# Tuning a nanobody against a Dyadobacter HNH protein

The starting design is a 115-residue nanobody set against a helical patch and neighbouring loops of its target, an HNH endonuclease signature motif-containing protein from Dyadobacter (possibly just one domain of it). Every structure and binding outcome here is computed, not measured.

Target sequence: MRRKQQSSLATRTKTEILKIRNCRLWRNHVRVQQLIDFPWCQKCYERAKLTPAQEVDHIIPLEEGGEAFDPKNLKSLCKRCHVIKSAEEARNRAKKKNKLNRTITLHQH

Starting nanobody: QVQLVESGGGLVQAGGSLRLSCAASGFIFGKNILYWYRQAPGKEREWVAAISGGDGSTEYADSVKGRFTISRDNAKNTVYLQMNSLKPEDTAVYYCYVRTRKQYWGQGTQVTVSA

Predicted starting complex, target first:
């Protein structure tokens, strides 16, 4: 649990994201169709490697307000590439919060 | 062979309504996801709504939720966008879109909402 030092620009809560991922249009149609249309990991494909996709990733993350159901905001990834991308996004969000907290702490003297 | 043709655009006063149609041919309409997009002058094309041909699931962009309704008529191989409570910011060319192994766009229909 963190002290409230965050920006007012937070775009979606965890509850909102879970609601999106559990809805029928996503689970049964949009996600499924993305994997049919792009069955290979698009990140590995950039490296001339054919790896089966297993996950559908939002190019602009749902946490950052990216469109959930717009196929132009979707990318097919293998599990490894999806994990790497998700971890990088989580680290970047954490770095922003830690810098803000450190700045506020230094000014509290 | 896939062809999408939009119709029903026009000029309407704010608060008014329009119904757009998109007639599709050259594919089996029943399983495809059909989308509406719009593009205002000088802006990127943005997603508006989607409907699944499978179970009829729908979703909407936040800017239109509660005002627009997407529906389909399988017998006519046609998708509709009912637009109510129109605002000047809804002014755009509206495109119907389907993605199979290829991406297919209609020619678009102009919607203009006057203050």
């Amino acid at each position: 649990m963190r002290r409230k030092q965050q920006s007012s620009l937070a775009t979606r809560t965890k509850t909102e994201i879970l609601k999106i991922r559990n809805c029928r249009l996503w689970r049964n149609h949009v996600r499924v169709q993305q994997l049919i249309d792009f069955p290979w990991c698009q990140k590995c494909y950039e490296r001339a490697k054919l790896t089966p996709a297993q996950e559908v990733d939002h190019i602009i993350p749902l946490e950052e307000g990216g469109e959930a159901f717009d196929p132009k905001n979707l990318k097919s990834l293998c599990k490894r590439c999806h994990v790497i991308k998700s971890a990088e996004e989580a680290r970047n969000r954490a770095k922003k919060k830690n810098k803000l907290n450190r700045t506020i702490t230094l000014h509290q003297h | 062979q896939v062809q999408l043709v939009e119709s029903g655009g026009g000029l309407v006063q704010a608060g008014g309504s329009l119904r757009l149609s998109c007639a599709a041919s050259g594919f089996i309409f029943g399983k495809n996801i059909l989308y509406w997009y719009r593009q205002a002058p000088g802006k990127e094309r943005e997603w508006v709504a989607a409907i699944s041909g499978g179970d009829g699931s729908t979703e909407y962009a936040d800017s239109v939720k509660g005002r627009f309704t997407i529906s389909r008529d399988n017998a006519k191989n046609t998708v509709y966008l009912q637009m109510n409570s129109l605002k000047p910011e809804d002014t755009a060319v509206y495109y119907c879109y389907v993605r199979t192994r290829k991406q297919y766009w209609g020619q678009g229909t102009q919607v203009t909402v006057s203050a």

Numbering runs sequentially along each chain, without an antibody scheme.

On the helical side, the binder's I33, S52 and D55 surround target H29, and D55 forms a salt bridge with target R24. Binder S57 and E59 lie against target L25, while binder R99 reaches target Q34, D37 and F38. On the loop side, binder Y35 rests on target P71, and framework residues Y37 and W47 together cover target E67, F69, D70 and K72.

Each step alters the baseline, the best design so far. Replacements always refer to the binder.

## Step 1: I33F

In CDR1, I33 packs against target H29 and V30. If it becomes phenylalanine, binding is likely to be far poorer. No reliable pose emerges, perhaps because the ring is too bulky for this spot.

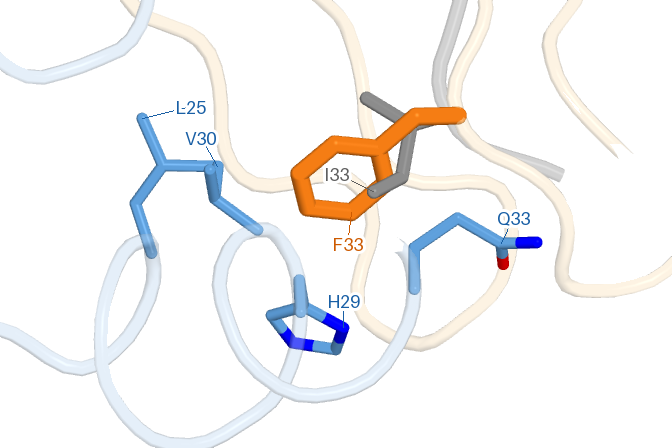
I33F near target L25, H29, V30 and Q33, with the old side chain gray, the new one orange and target residues blue. These views use one predicted model apiece and draw its polar contacts as dashes; only those that persist from model to model count as bonds in the text.

## Step 2: I33V and Q103D

I33, against target H29 and V30, now becomes valine, while Q103 in CDR3, which only grazes target K72, becomes aspartate. Swapping in both is predicted to give a stronger binder, and both enter the baseline.

V33 packs on target L25 and H29, and D103 forms a salt bridge with K72. Binder Y97 also gains contact with target P71, and binder R101 a backbone hydrogen bond with target D37. Charge pairing and an easier fit could each contribute.

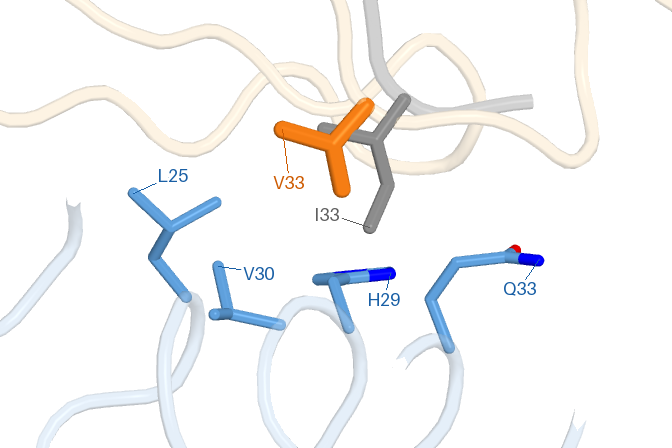
I33V near target L25, H29, V30 and Q33.

## Step 3: N32R

N32 in CDR1 has no lasting contact with the target. The N32R variant is predicted to engage more strongly and becomes the baseline.

The long, positive side chain forms a salt bridge with target D37. This apparently outweighs the hydrogen bonds lost between binder S52, R99 and R101 and target H29, Q34 and D37, respectively.

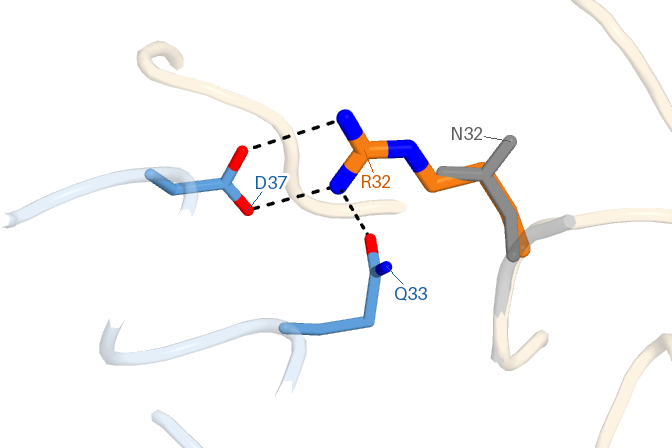
N32R near target Q33 and D37.

## Step 4: R32E

This replacement reverses the charge of the residue paired with target D37. Predicted binding is diminished, so R32 stays.

E32 finds no stable partner, although binder V33 gains contact with target V30 and S52 regains its hydrogen bond. The result supports a preference for positive charge near D37.

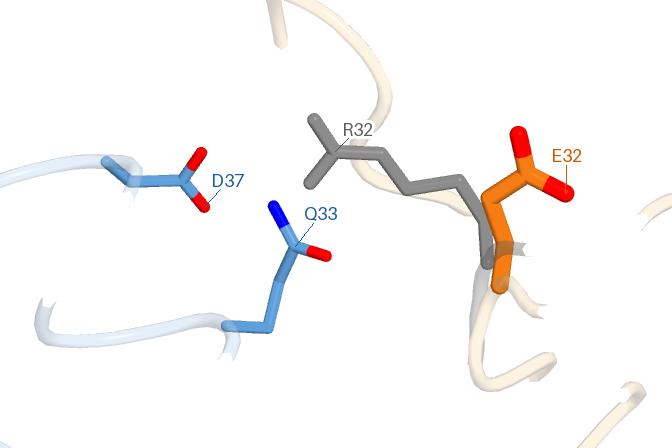
R32E near target Q33 and D37.

## Step 5: Y35E

Y35 in CDR1 lies on target P71. With glutamate here, binding is likely to be far poorer, and the model finds no convincing pose. Aromatic rings stack well on proline, whereas a carboxylate probably loses that packing and brings negative charge near target D70.

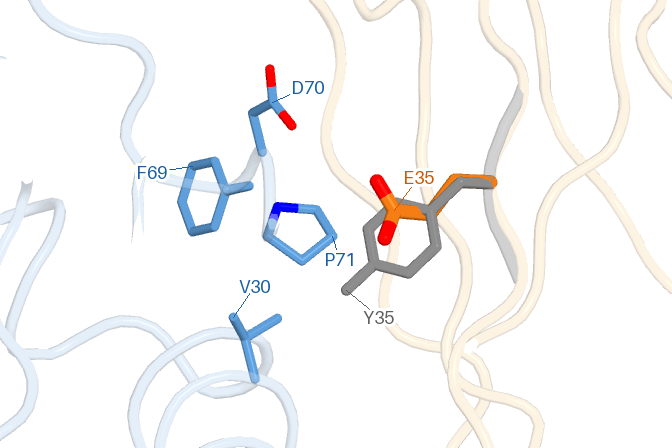
Y35E, laid onto the earlier design's pose, near target V30, F69, D70 and P71.

## Step 6: G53P

G53 in CDR2 makes no consistent target contact. Swapping in proline is expected to strengthen binding, and P53 joins the baseline.

Its ring packs on target H29 and may also stiffen the loop. The gain comes even though binder V33 loses contact with target L25 and binder D55 loses its salt bridge to R24.

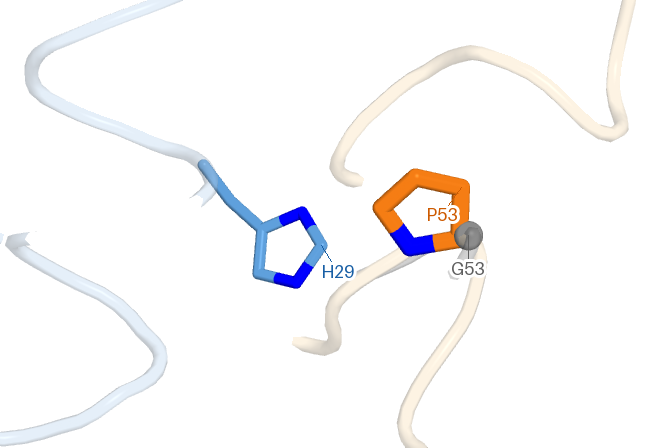
G53P beside target H29.

## Step 7: R32Y and D55N

R32 now packs on target Q33 as well as pairing with D37. D55 in CDR2 packs on and hydrogen-bonds to target H29, and has a backbone hydrogen bond with R24. The variant with Y32 and N55 is predicted to engage less strongly and is set aside.

Y32 keeps only the Q33 contact, N55 has no steady partner, and binder R101 leaves D37. Either lost charge could be responsible.

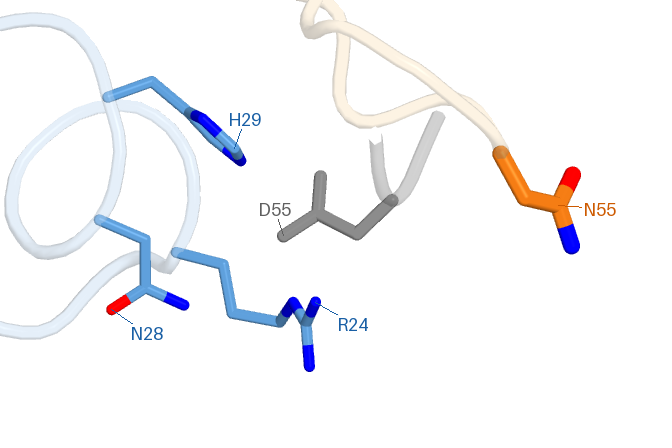
D55N near target R24, N28 and H29.

## Step 8: R32Y and Y97R

R32, the partner of target Q33 and D37, again becomes tyrosine, and Y97, which rests on target P71 from CDR3, becomes arginine. Predicted binding is greatly diminished, with no trustworthy pose.

Y32 still allowed a pose in step 7, so suspicion falls on trading a ring for a positive charge near target P71 and K72. Y97R is not tested alone, however.

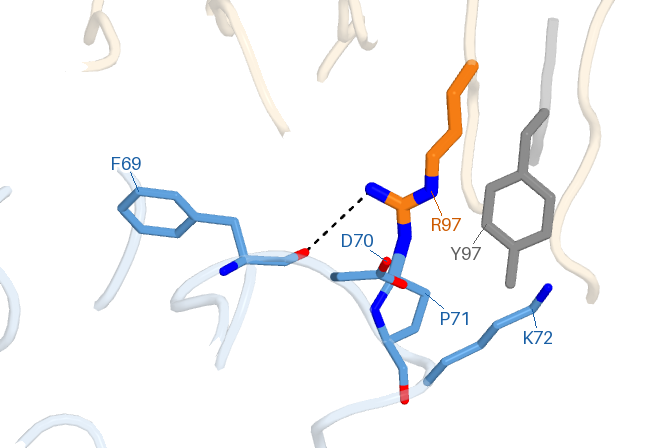
Y97R near target F69, D70, P71 and K72.

## Step 9: S52R

S52 in CDR2 sits against target H29. If it becomes arginine, binding is likely to be much poorer. The model cannot place the binder reliably, plausibly because a long, positive side chain crowds H29 and approaches target R24.

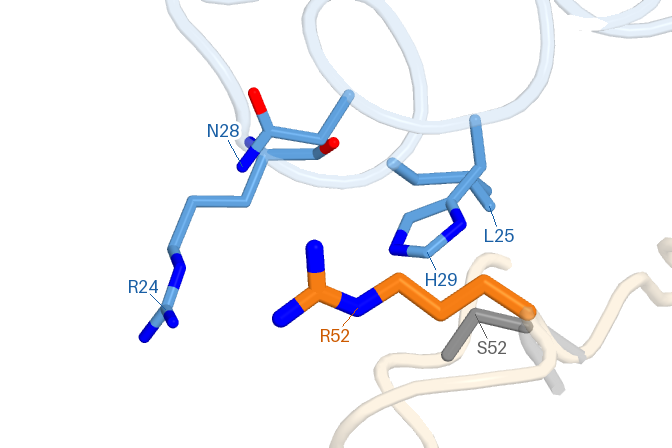
S52R near target R24, L25, N28 and H29.

## Step 10: L34M

L34 in CDR1 has no persistent target contact. Swapping in methionine is expected to leave an about equally good binder, so L34 stays. M34 also remains clear of the target, consistent with a mild hydrophobic exchange outside the interface.

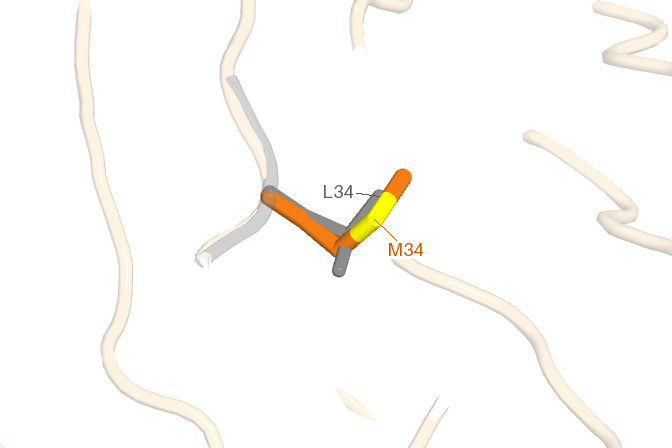
L34M, with no target residue close enough to draw.

## Step 11: P53V and E59V

In CDR2, P53 packs on target H29, and E59 on target L25 and F69. The double valine variant is predicted to engage far less strongly and is dropped.

V59 keeps both neighbours, while V53 loses H29, although binder S52 regains a hydrogen bond to it. Losing the proline is a plausible cause, but losing the glutamate's charge may matter too.

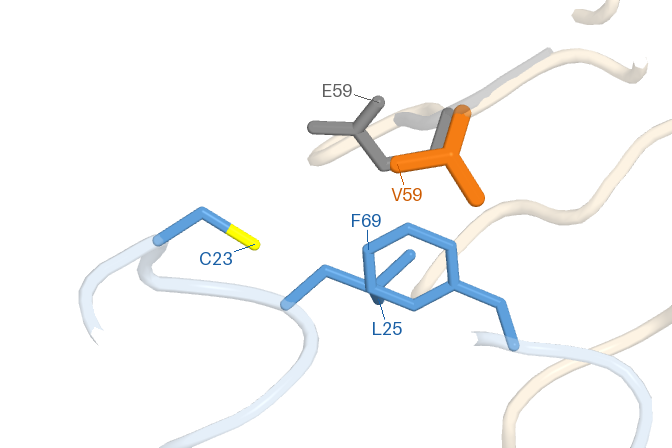
E59V near target C23, L25 and F69.

## Step 12: Y35F and D55Q

Y35, on target P71, loses its hydroxyl, and D55, bonded to target R24 and H29, becomes longer and neutral. Predicted binding is diminished, and the baseline holds.

F35 still rests on P71, but Q55 merely brushes R24. As in step 7, this hints that aspartate suits the site, though neither step isolates it.

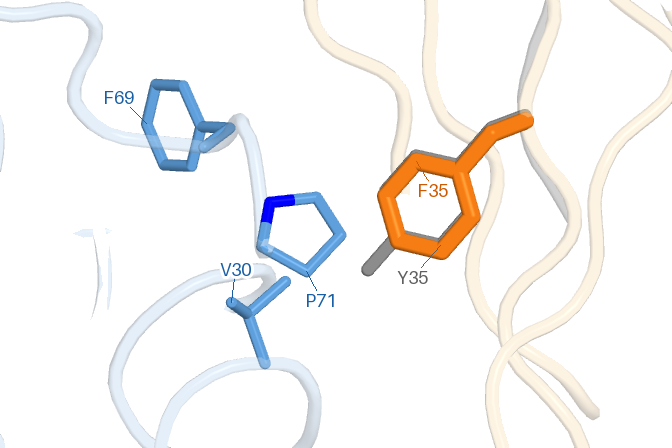
Y35F near target V30, F69 and P71.

## Step 13: I28T

I28 in CDR1 makes no regular target contact. If it becomes threonine, binding is likely to be comparable, so I28 is retained. T28 finds no partner either, which probably explains the indifference.

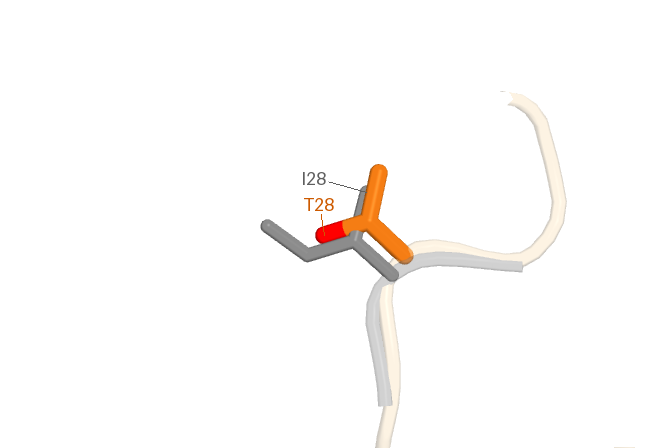
I28T, with no target residue near enough to show.

## Step 14: Y35F and G54F

Y35 rests on target P71, while G54 in CDR2 only skims target H29. Swapping in phenylalanine at both is predicted to give a much weaker binder, and neither is kept.

F35 holds P71 and F54 packs on H29, so the contacts do not explain the drop. The loop may need glycine's backbone freedom, or the tyrosine hydroxyl may matter.

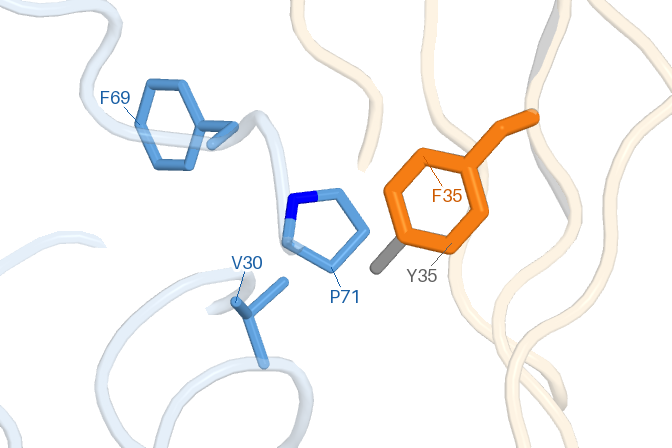
Y35F beside target V30, F69 and P71.

## Step 15: S52G

This replacement removes a small side chain lying against target H29. The variant is predicted to engage about as strongly as the baseline, which keeps S52.

G52 only lightly touches target L25 and H29. Binder P53 gains a backbone hydrogen bond with H29 and binder D55 a hydrogen bond to target N28, while the salt bridge to target K72 disappears. These changes may offset one another.

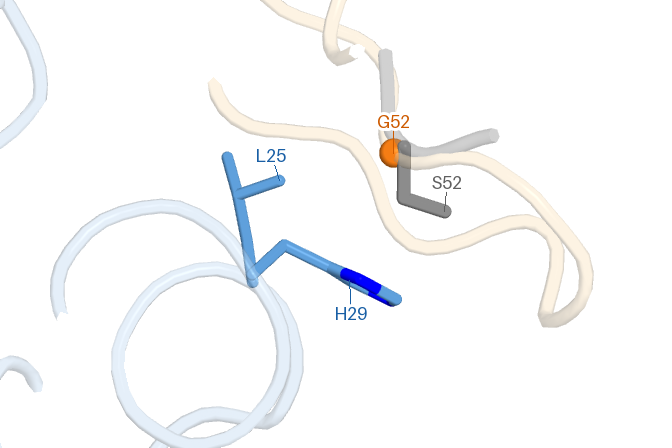
S52G near target L25 and H29.

## Step 16: S57A

S57 in CDR2 packs on target R24 and L25. With alanine, predicted binding is roughly preserved, and the baseline is unchanged.

A57 keeps both contacts, suggesting that the hydroxyl is dispensable. Binder D55 recovers its salt bridge with R24, while binder V33 loses contact with H29.

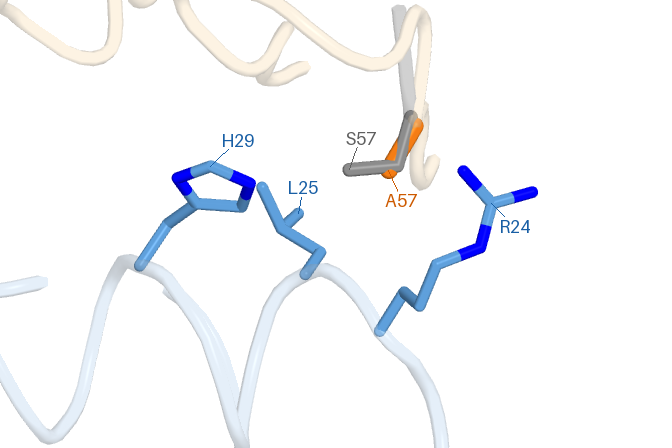
S57A near target R24, L25 and H29.

## The resulting design

The best design, reached at step 6, carries N32R, I33V, G53P and Q103D. It is predicted to bind far better than the start, with a confidently modelled interface.

Final nanobody: QVQLVESGGGLVQAGGSLRLSCAASGFIFGKRVLYWYRQAPGKEREWVAAISPGDGSTEYADSVKGRFTISRDNAKNTVYLQMNSLKPEDTAVYYCYVRTRKDYWGQGTQVTVSA

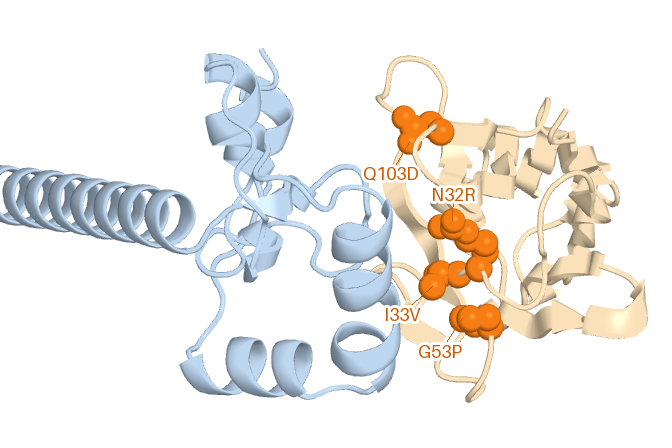
The final complex, with the target pale blue, the binder pale orange and side chains that differ from the start as orange spheres.

## What this target wants

The predictions favor complementary charges: binder R32 facing target D37 has the clearest support, while D103 facing target K72 improves the design only as part of a pair of replacements.

Around target H29, they favor compact binder side chains: valine at 33, serine or glycine at 52, proline at 53 and, less certainly, glycine at 54 and aspartate at 55. Serine or alanine fits at 57.

On the target's E67 to K72 loop, the favored design presents aromatic rings, with Y35 and Y97 on P71, and untested framework residues Y37, W47 and W105 alongside. Binder E59 spans target L25 and F69, and binder R99 spans target F38 and P71.

The predictions argue against bulk at binder positions 33 and 52, negative charge at 32 and 35 and, tentatively, arginine at 97. Positions 28 and 34 tolerate the replacements tried but offer no predicted gain.